# Designing a minibinder for an Lrp family regulator

The target is a DNA-binding Lrp family transcriptional regulator from Thermocatellispora tengchongensis.

Target sequence: MERDHDPTGWTFLTRHARALILIHRDPHIRIRDLATAMGTTERTAQNIVADLTADGYLTRLRTGRRTTYLIDSTKSLRYPPAAPLPVSVLLEVLAASAPQAITPAARPSAPML

Starting binder sequence: SEEEERRLIELAKILFELLFPDASDEAMERFLRELREAPPGERKAKMKRMLAKGFDEDVRARARRAQ

Backbone model:
Amino acid sequence: MERDHDPTGWTFLTRHARALILIHRDPHIRIRDLATAMGTTERTAQNIVADLTADGYLTRLRTGRRTTYLIDSTKSLRYPPAAPLPVSVLLEVLAASAPQAITPAARPSAPML
Amino acid sequence: SEEEERRLIELAKILFELLFPDASDEAMERFLRELREAPPGERKAKMKRMLAKGFDEDVRARARRAQ
């Protein structure tokens, strides 16, 4: 009945999906800040970024000491239990929590009731 | 359409499981119920707000534990 192993399934996609969302929200995010937001170590965050880069989801651009990430949102998430979802669907759903550059921080949270 | 609504609910379930793999079945059912109770034209926007809020709360919780 359950013949499929889940070697790279939901666990890989969960961490990697989280990283893509955080990078989409801040394309200049530093590894230290990414690791903090993910609740993991810098080594783990670096490995996740390396995986995404090797698989073509991310491209690193360096200008001096500044790193900027570009995401190929047309690629599909490889999620074994379901048909492939494009990365763009994930980013569209989760990009709006904090406006990227338009609204100052410190704005009220969503209405309480 | 009925097909679009079915796709939206299925998408919502997939995204919820992807983002919150440790959430209980009860939490997922509550999420889906709230979505179904919203007006059809507002469900996609409500899904986005609920998922984004949950993701932000989880990010903050993880950041506190990593400190």
């Amino acid at each position: 009945m359950e013949r499929d192993h889940d070697p790279t399934g939901w666990t890989f996609l969960t961490r990697h999906a989280r990283a893509l969302i955080l990078i989409h929200r801040d394309p200049h995010i530093r590894i230290r800040d990414l690791a903090t937001a993910m609740g993991t170590t810098e080594r783990t965050a670096q490995n996740i970024v390396a995986d995404l880069t090797a698989d073509g989801y991310l491209t690193r651009l360096r200008t001096g000491r500044r790193t900027t990430y570009l995401i190929d949102s047309t690629k599909s998430l490889r999620y074994p239990p379901a048909a492939p979802l494009p990365v763009s669907v994930l980013l569209e759903v989760l990009a709006a929590s904090a406006p990227q550059a338009i609204t100052p921080a410190a704005r009220p949270s969503a209405p309480m009731l | 359409s009925e097909e679009e609504e079915r796709r939206l609910i299925e998408l919502a379930k997939i995204l919820f499981e992807l983002l919150f793999p440790d959430a209980s079945d009860e939490a997922m059912e509550r999420f889906l119920r709230e979505l179904r109770e919203a007006p059809p034209g507002e469900r996609k926007a409500k899904m986005k707000r609920m998922l984004a809020k949950g993701f932000d709360e989880d990010v903050r919780a993880r950041a506190r534990r990593a400190q």

All structures and binding effects here come from computation, not from measurement.

## Around the target's V93 and R25

Q: The binder's L15, in helix 1, rests against the target's V93. What does L15K do?

A: It is predicted to bind much more weakly than the starting design, our first baseline. No reliable pose emerges, plausibly because burying charged lysine against a nonpolar valine is costly.

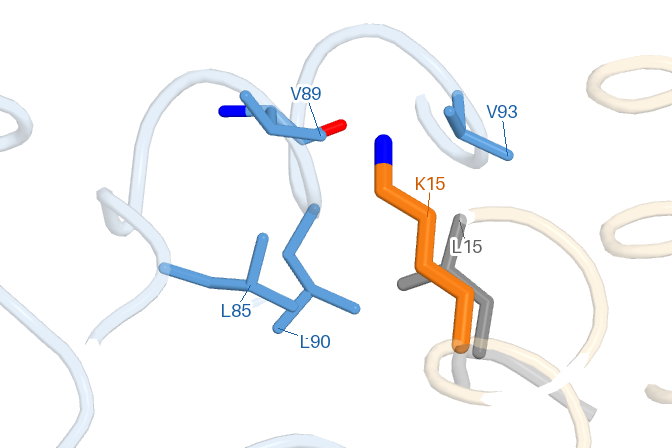
L15K overlaid on the earlier pose, with the old side chain gray, the new one orange and target residues L85, V89, L90 and V93 blue. Each close-up shows one of several predicted models, with close polar atoms joined by dashes; only those that persist from model to model count as bonds in the text.

Q: In helix 3, the binder's D56 forms a salt bridge with target R25 and a hydrogen bond with target S97. How does D56H fare?

A: It comes out behind in the prediction, with its placement uncertain. Histidine lacks the negative charge that probably suits this spot beside arginine.

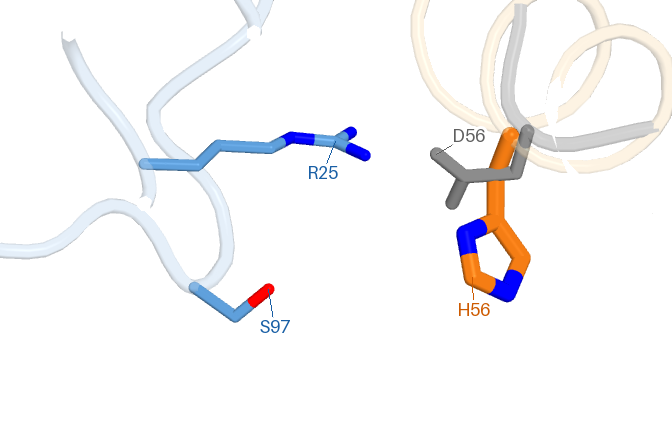
D56H with the target's R25 and S97.

Q: Binder F55 lies against target R18, I21, L22 and R25, while binder D56 pairs with that R25 and binder V59 touches target A37. What about F55V+D56R+V59L?

A: This design falls far behind in the prediction and has no dependable pose. Losing the aromatic ring and setting arginine against arginine could both hurt, but their effects cannot be separated.

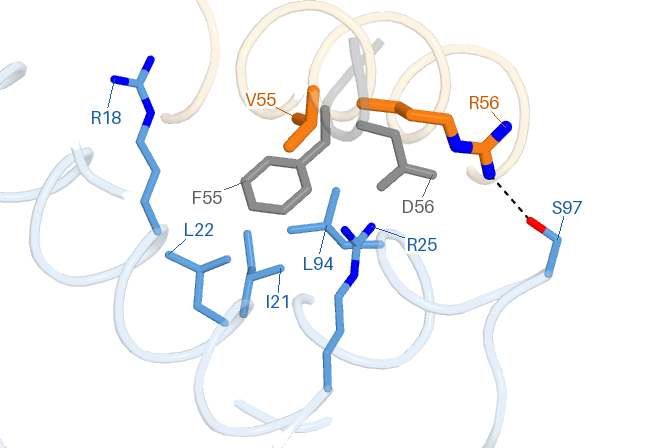
F55V and D56R with the target's R18, I21, L22 and R25.

## The target's arginines and their surroundings

Q: The binder's D58 makes a salt bridge with target R18. What happens with D58S?

A: Predicted binding is about the same, so the baseline stays. Serine hydrogen-bonds to R18, suggesting that a neutral polar partner can stand in for the charge.

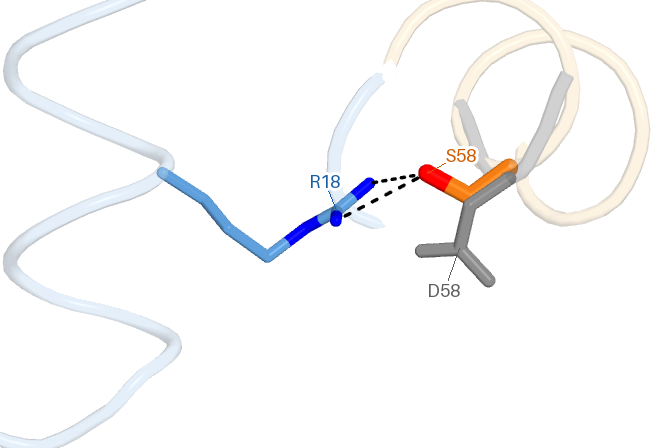
D58S beside the target's R18.

Q: The binder's A52, in helix 3, only grazes target L94 and S97. How does A52N compare?

A: It is predicted to bind much more tightly and becomes the baseline. Asparagine hydrogen-bonds to target R25 and the backbone of V93, and rests against L94. Its amide seems to reach polar groups that alanine's methyl cannot engage.

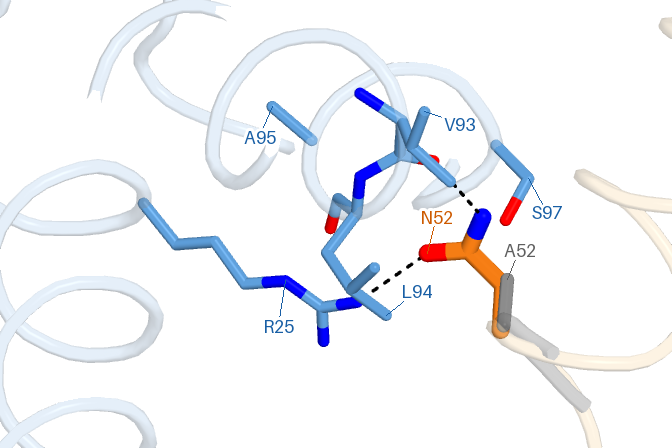
A52N among the target's R25, V93, L94, A95 and S97.

Q: Binder E17 brushes target Y79, binder L19 meets target L94, and binder A63 sits against target T36. What follows from E17R+L19F+A63G?

A: Much weaker binding is predicted, with no trustworthy pose. The reversed charge or added bulk in helix 1 could be responsible, as could a flexible glycine in helix 3.

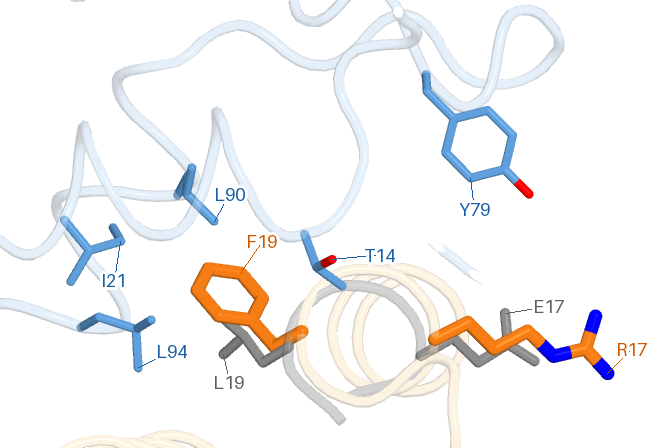
L19F and E17R with the target's T14, I21, Y79, L90 and L94.

Q: The binder's D58 still pairs with target R18. What does D58V do?

A: The prediction puts it behind the baseline. Valine hardly reaches R18, and binder R62 loses its hydrogen bond to the backbone of target M38. Unlike aspartate or serine, valine offers arginine no polar partner, which may explain the difference.

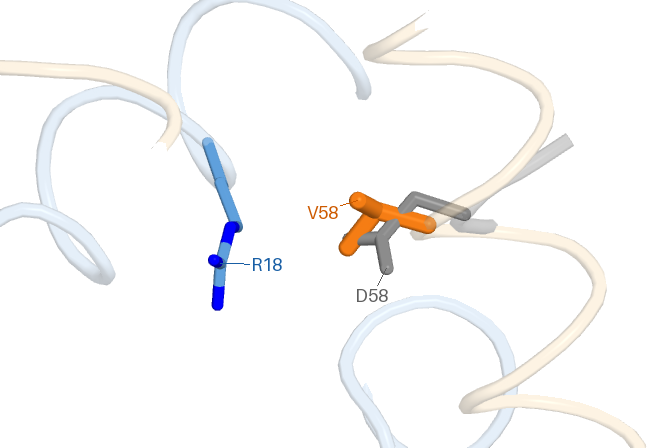
D58V beside the target's R18.

## The rim and the nonpolar center

Q: Binder I14 contacts target Y79, the binder's loop residue P21 contacts target T14, and binder A66 skims target T36 and G39. How does I14Q+P21D+A66L fare?

A: It comes out ahead in the prediction, and all three changes join the baseline. Q14 has no consistent partner, D21 keeps T14 and hydrogen-bonds to target T11, and L66 settles against T36 and G39. Binder L18 also gains contact with target L13. The new hydrogen bond or the fuller packing may help, but no single change can take the credit.

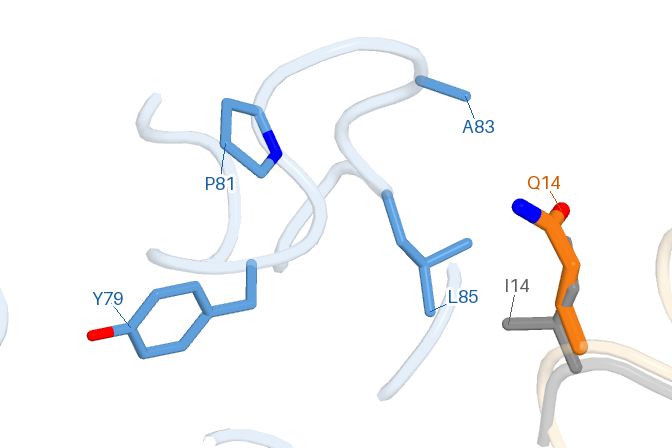
I14Q with the target's Y79, P81, A83 and L85.

Q: Binder L18 touches target L13 and A17 and makes a backbone hydrogen bond to T14. Binder D25, in helix 2, has no lasting target contact, and binder V59 meets target A37. What about L18F+D25E+V59L?

A: This design is predicted to bind far more weakly. The pose shifts, with F18 against target A17, L77, Y79, P80 and L90, L59 against target L22, and E25 still unengaged. Binder R62 loses its bond to the target's M38 backbone. The larger side chains may push the binder out of its preferred seat.

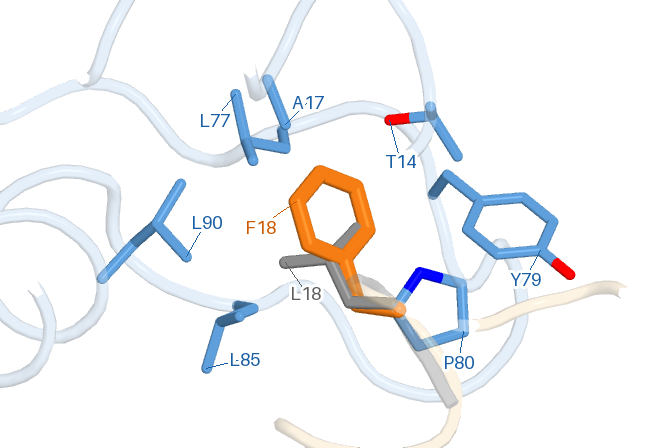
L18F, with the old binder overlaid on the new pose, near target A17, L77, Y79, P80 and L90.

Q: The binder's V59, in helix 3, leans on target A37. What does V59A do alone?

A: It lands far behind in the prediction. Alanine only brushes target R18 and A37, so valine's branches probably fill space that a methyl group leaves empty.

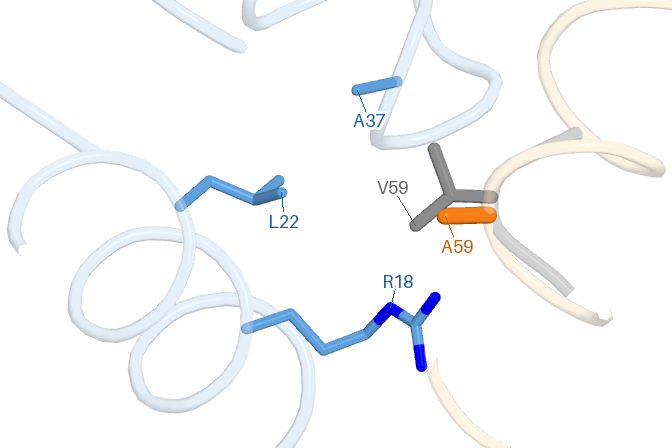
V59A with the target's R18, L22 and A37.

## Both sides of the target's R18

Q: Binder D58 retains its salt bridge with target R18. How does D58S fare now that the baseline carries A52N and I14Q+P21D+A66L?

A: This time it is predicted to bind more tightly, and it is kept. Serine again hydrogen-bonds to R18. In helix 1, binder L11 gains target L85, binder Q14 gains target P80, and binder E17 hydrogen-bonds to target Y79. The local bond does not explain why the outcome differs from before; the intervening changes may let the binder settle differently.

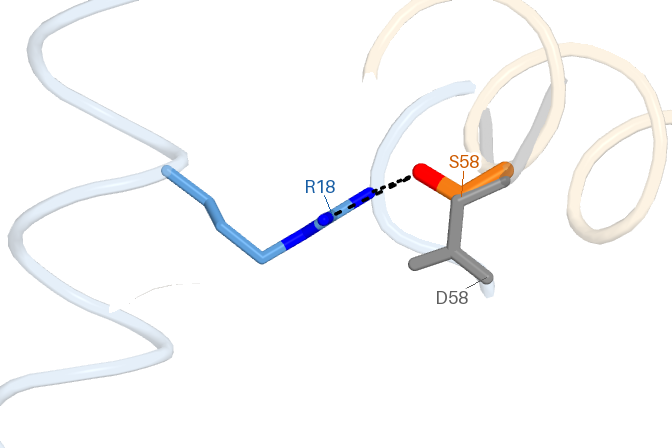
D58S and the target's R18.

Q: The binder's L19 nestles against target I21 and L94, with a backbone hydrogen bond to R18. What does L19F do by itself?

A: Predicted binding is much weaker. The ring keeps those partners and adds target A17 and L90, but binder L11, D21 and L51 lose touch with target L85, T14 and L94, respectively. Phenylalanine may act as a wedge, gaining local contact at the expense of the wider fit.

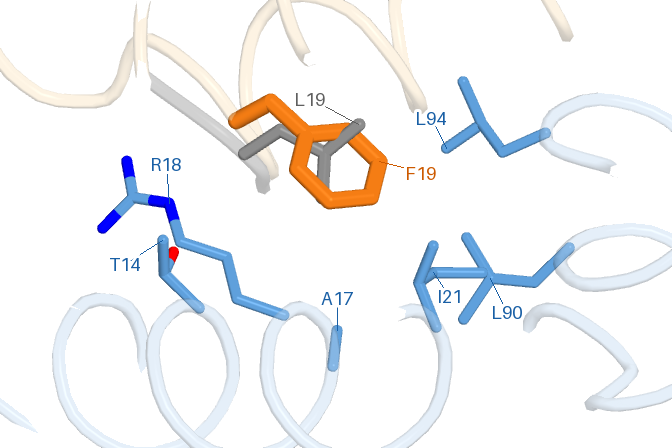
L19F among the target's A17, R18, I21, L90 and L94.

## Around the target's Y79

Q: Binder L18 sits among target L13, A17 and Y79, with a backbone hydrogen bond to T14. How does L18Q compare?

A: It comes out far behind in the prediction. Glutamine keeps the backbone bond but trades the other partners for target L77. Binder L15 gains target L85 and L90, while binder L11 loses L85 and binder E17 loses its bond to Y79. A polar amide probably suits this nonpolar site poorly.

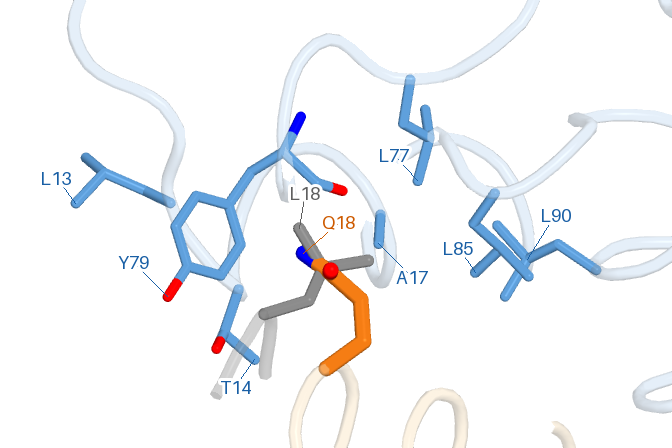
L18Q with the target's L13, T14, A17, L77 and Y79.

Q: The binder's Q14 now lies along target Y79 and P80. What happens with Q14G?

A: The design is predicted to bind more weakly. Glycine scarcely meets Y79, and binder L11 loses target L85. Removing the side chain likely costs packing and may loosen helix 1.

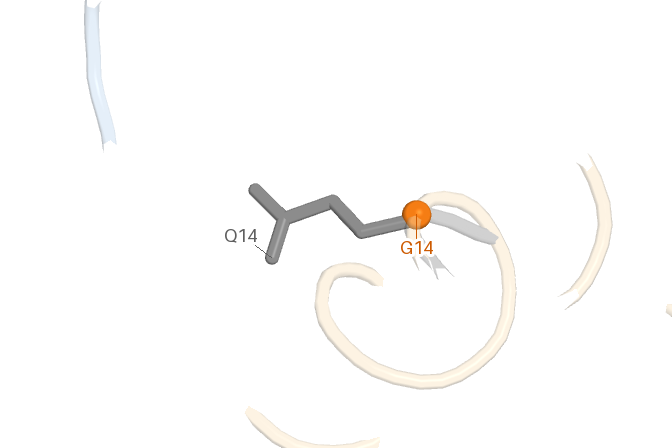
Q14G, with the old binder overlaid on the new pose and no target residue near enough to draw.

## Along the binder's contact helices

Q: Binder D21 touches target T14, and binder A45 has no regular partner. Binder R62 lies against target R18, despite their like charges, and against M38 and G39, hydrogen-bonding to the M38 backbone. What about D21P+A45E+R62A?

A: The prediction places it far behind. P21 keeps T14, E45 stays unengaged, and A62 only skims target T36 through G39. Helix 1 contacts also change: binder Q14 and L15 gain partners while L11, E17 and L19 lose some. Losing arginine's reach is a plausible cause, though R62A is not tested alone.

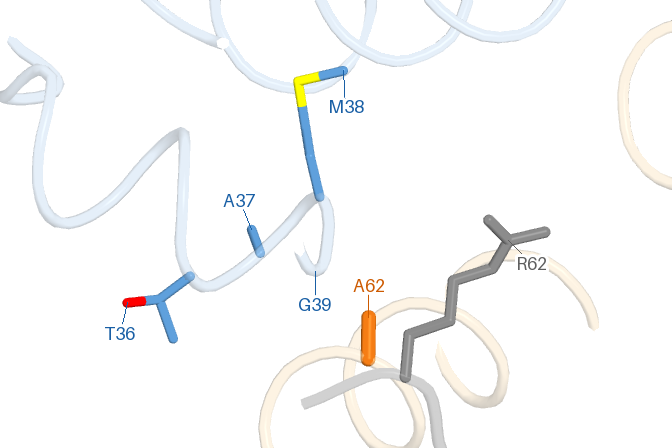
R62A, with the old binder overlaid on the new pose, near target T36, A37, M38 and G39.

Q: Binder E17 touches target W10 and hydrogen-bonds to Y79. Binder N52 bonds to target R25 and the V93 and A95 backbones, and binder F55 covers target R18, I21, L22, R25 and L94. How does E17D+N52T+F55I fare?

A: It is predicted to bind far more weakly, and its position on the target is unresolved. Each replacement has less reach, so any of them might leave its partners unmet.

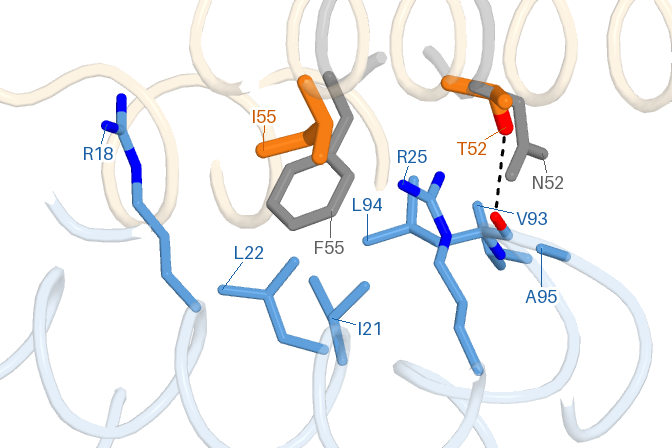
N52T and F55I with the target's R18, I21, L22, R25, V93, L94 and A95.

Q: Binder E17 engages target W10 and Y79, binder L18 meets target L13, A17 and Y79, and binder L19 meets target I21 and L94. What does E17L+L18M+L19V do?

A: It trails far behind in the prediction. L17 merely grazes target T14, M18 spreads over target L13, A17, L77, L85 and L90, and V19 keeps only its backbone bond to target R18. Binder Q14 and R62 lose target P80 and G39, respectively. Methionine's wider reach apparently cannot offset the losses.

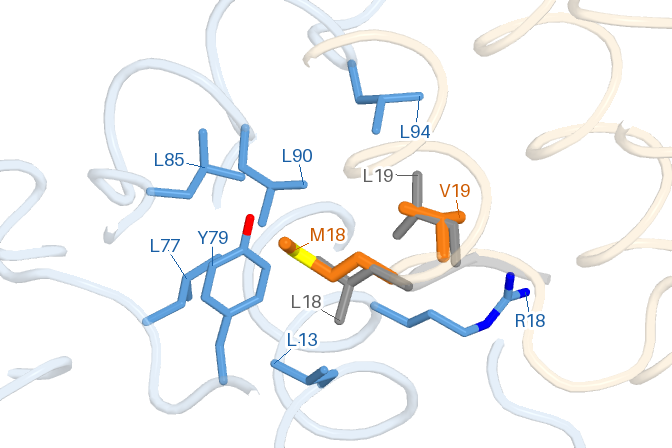
L18M and L19V with the target's L13, R18, L77, Y79, L85, L90 and L94.

## The whole interface

The best design carries I14Q+P21D+A52N+D58S+A66L and is predicted to bind much more tightly than the start.

Final binder sequence: SEEEERRLIELAKQLFELLFDDASDEAMERFLRELREAPPGERKAKMKRMLNKGFDESVRARARRLQ

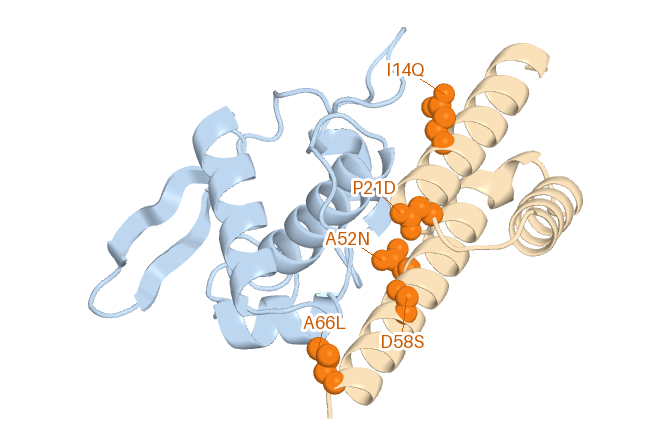
The final complex, with the target pale blue, the binder pale orange and side chains that differ from the start as orange spheres.

In binder helix 1, the predictions favor leucines at 15, 18 and 19 against the target's nonpolar L13, A17, I21, V93 and L94. Beside them, binder Q14 and E17 engage the target's Y79 region.

In helix 3, they favor asparagine at 52, linking target R25 to the backbone around V93, and aspartate at 56 to pair with R25. Binder position 58 suits a small polar partner for target R18, with serine preferred in the final setting, and position 59 suits valine. Binder F55, R62, D21 and L66 belong to the favored design, though they are tested only in combinations.

The predictions argue against lysine at binder position 15, glutamine at 18, phenylalanine at 19, histidine at 56, valine at 58, and trimming 14 or 59. They favor side chains that fit the nonpolar center without displacing their neighbors, with hydrogen-bonding partners beside the target's arginines.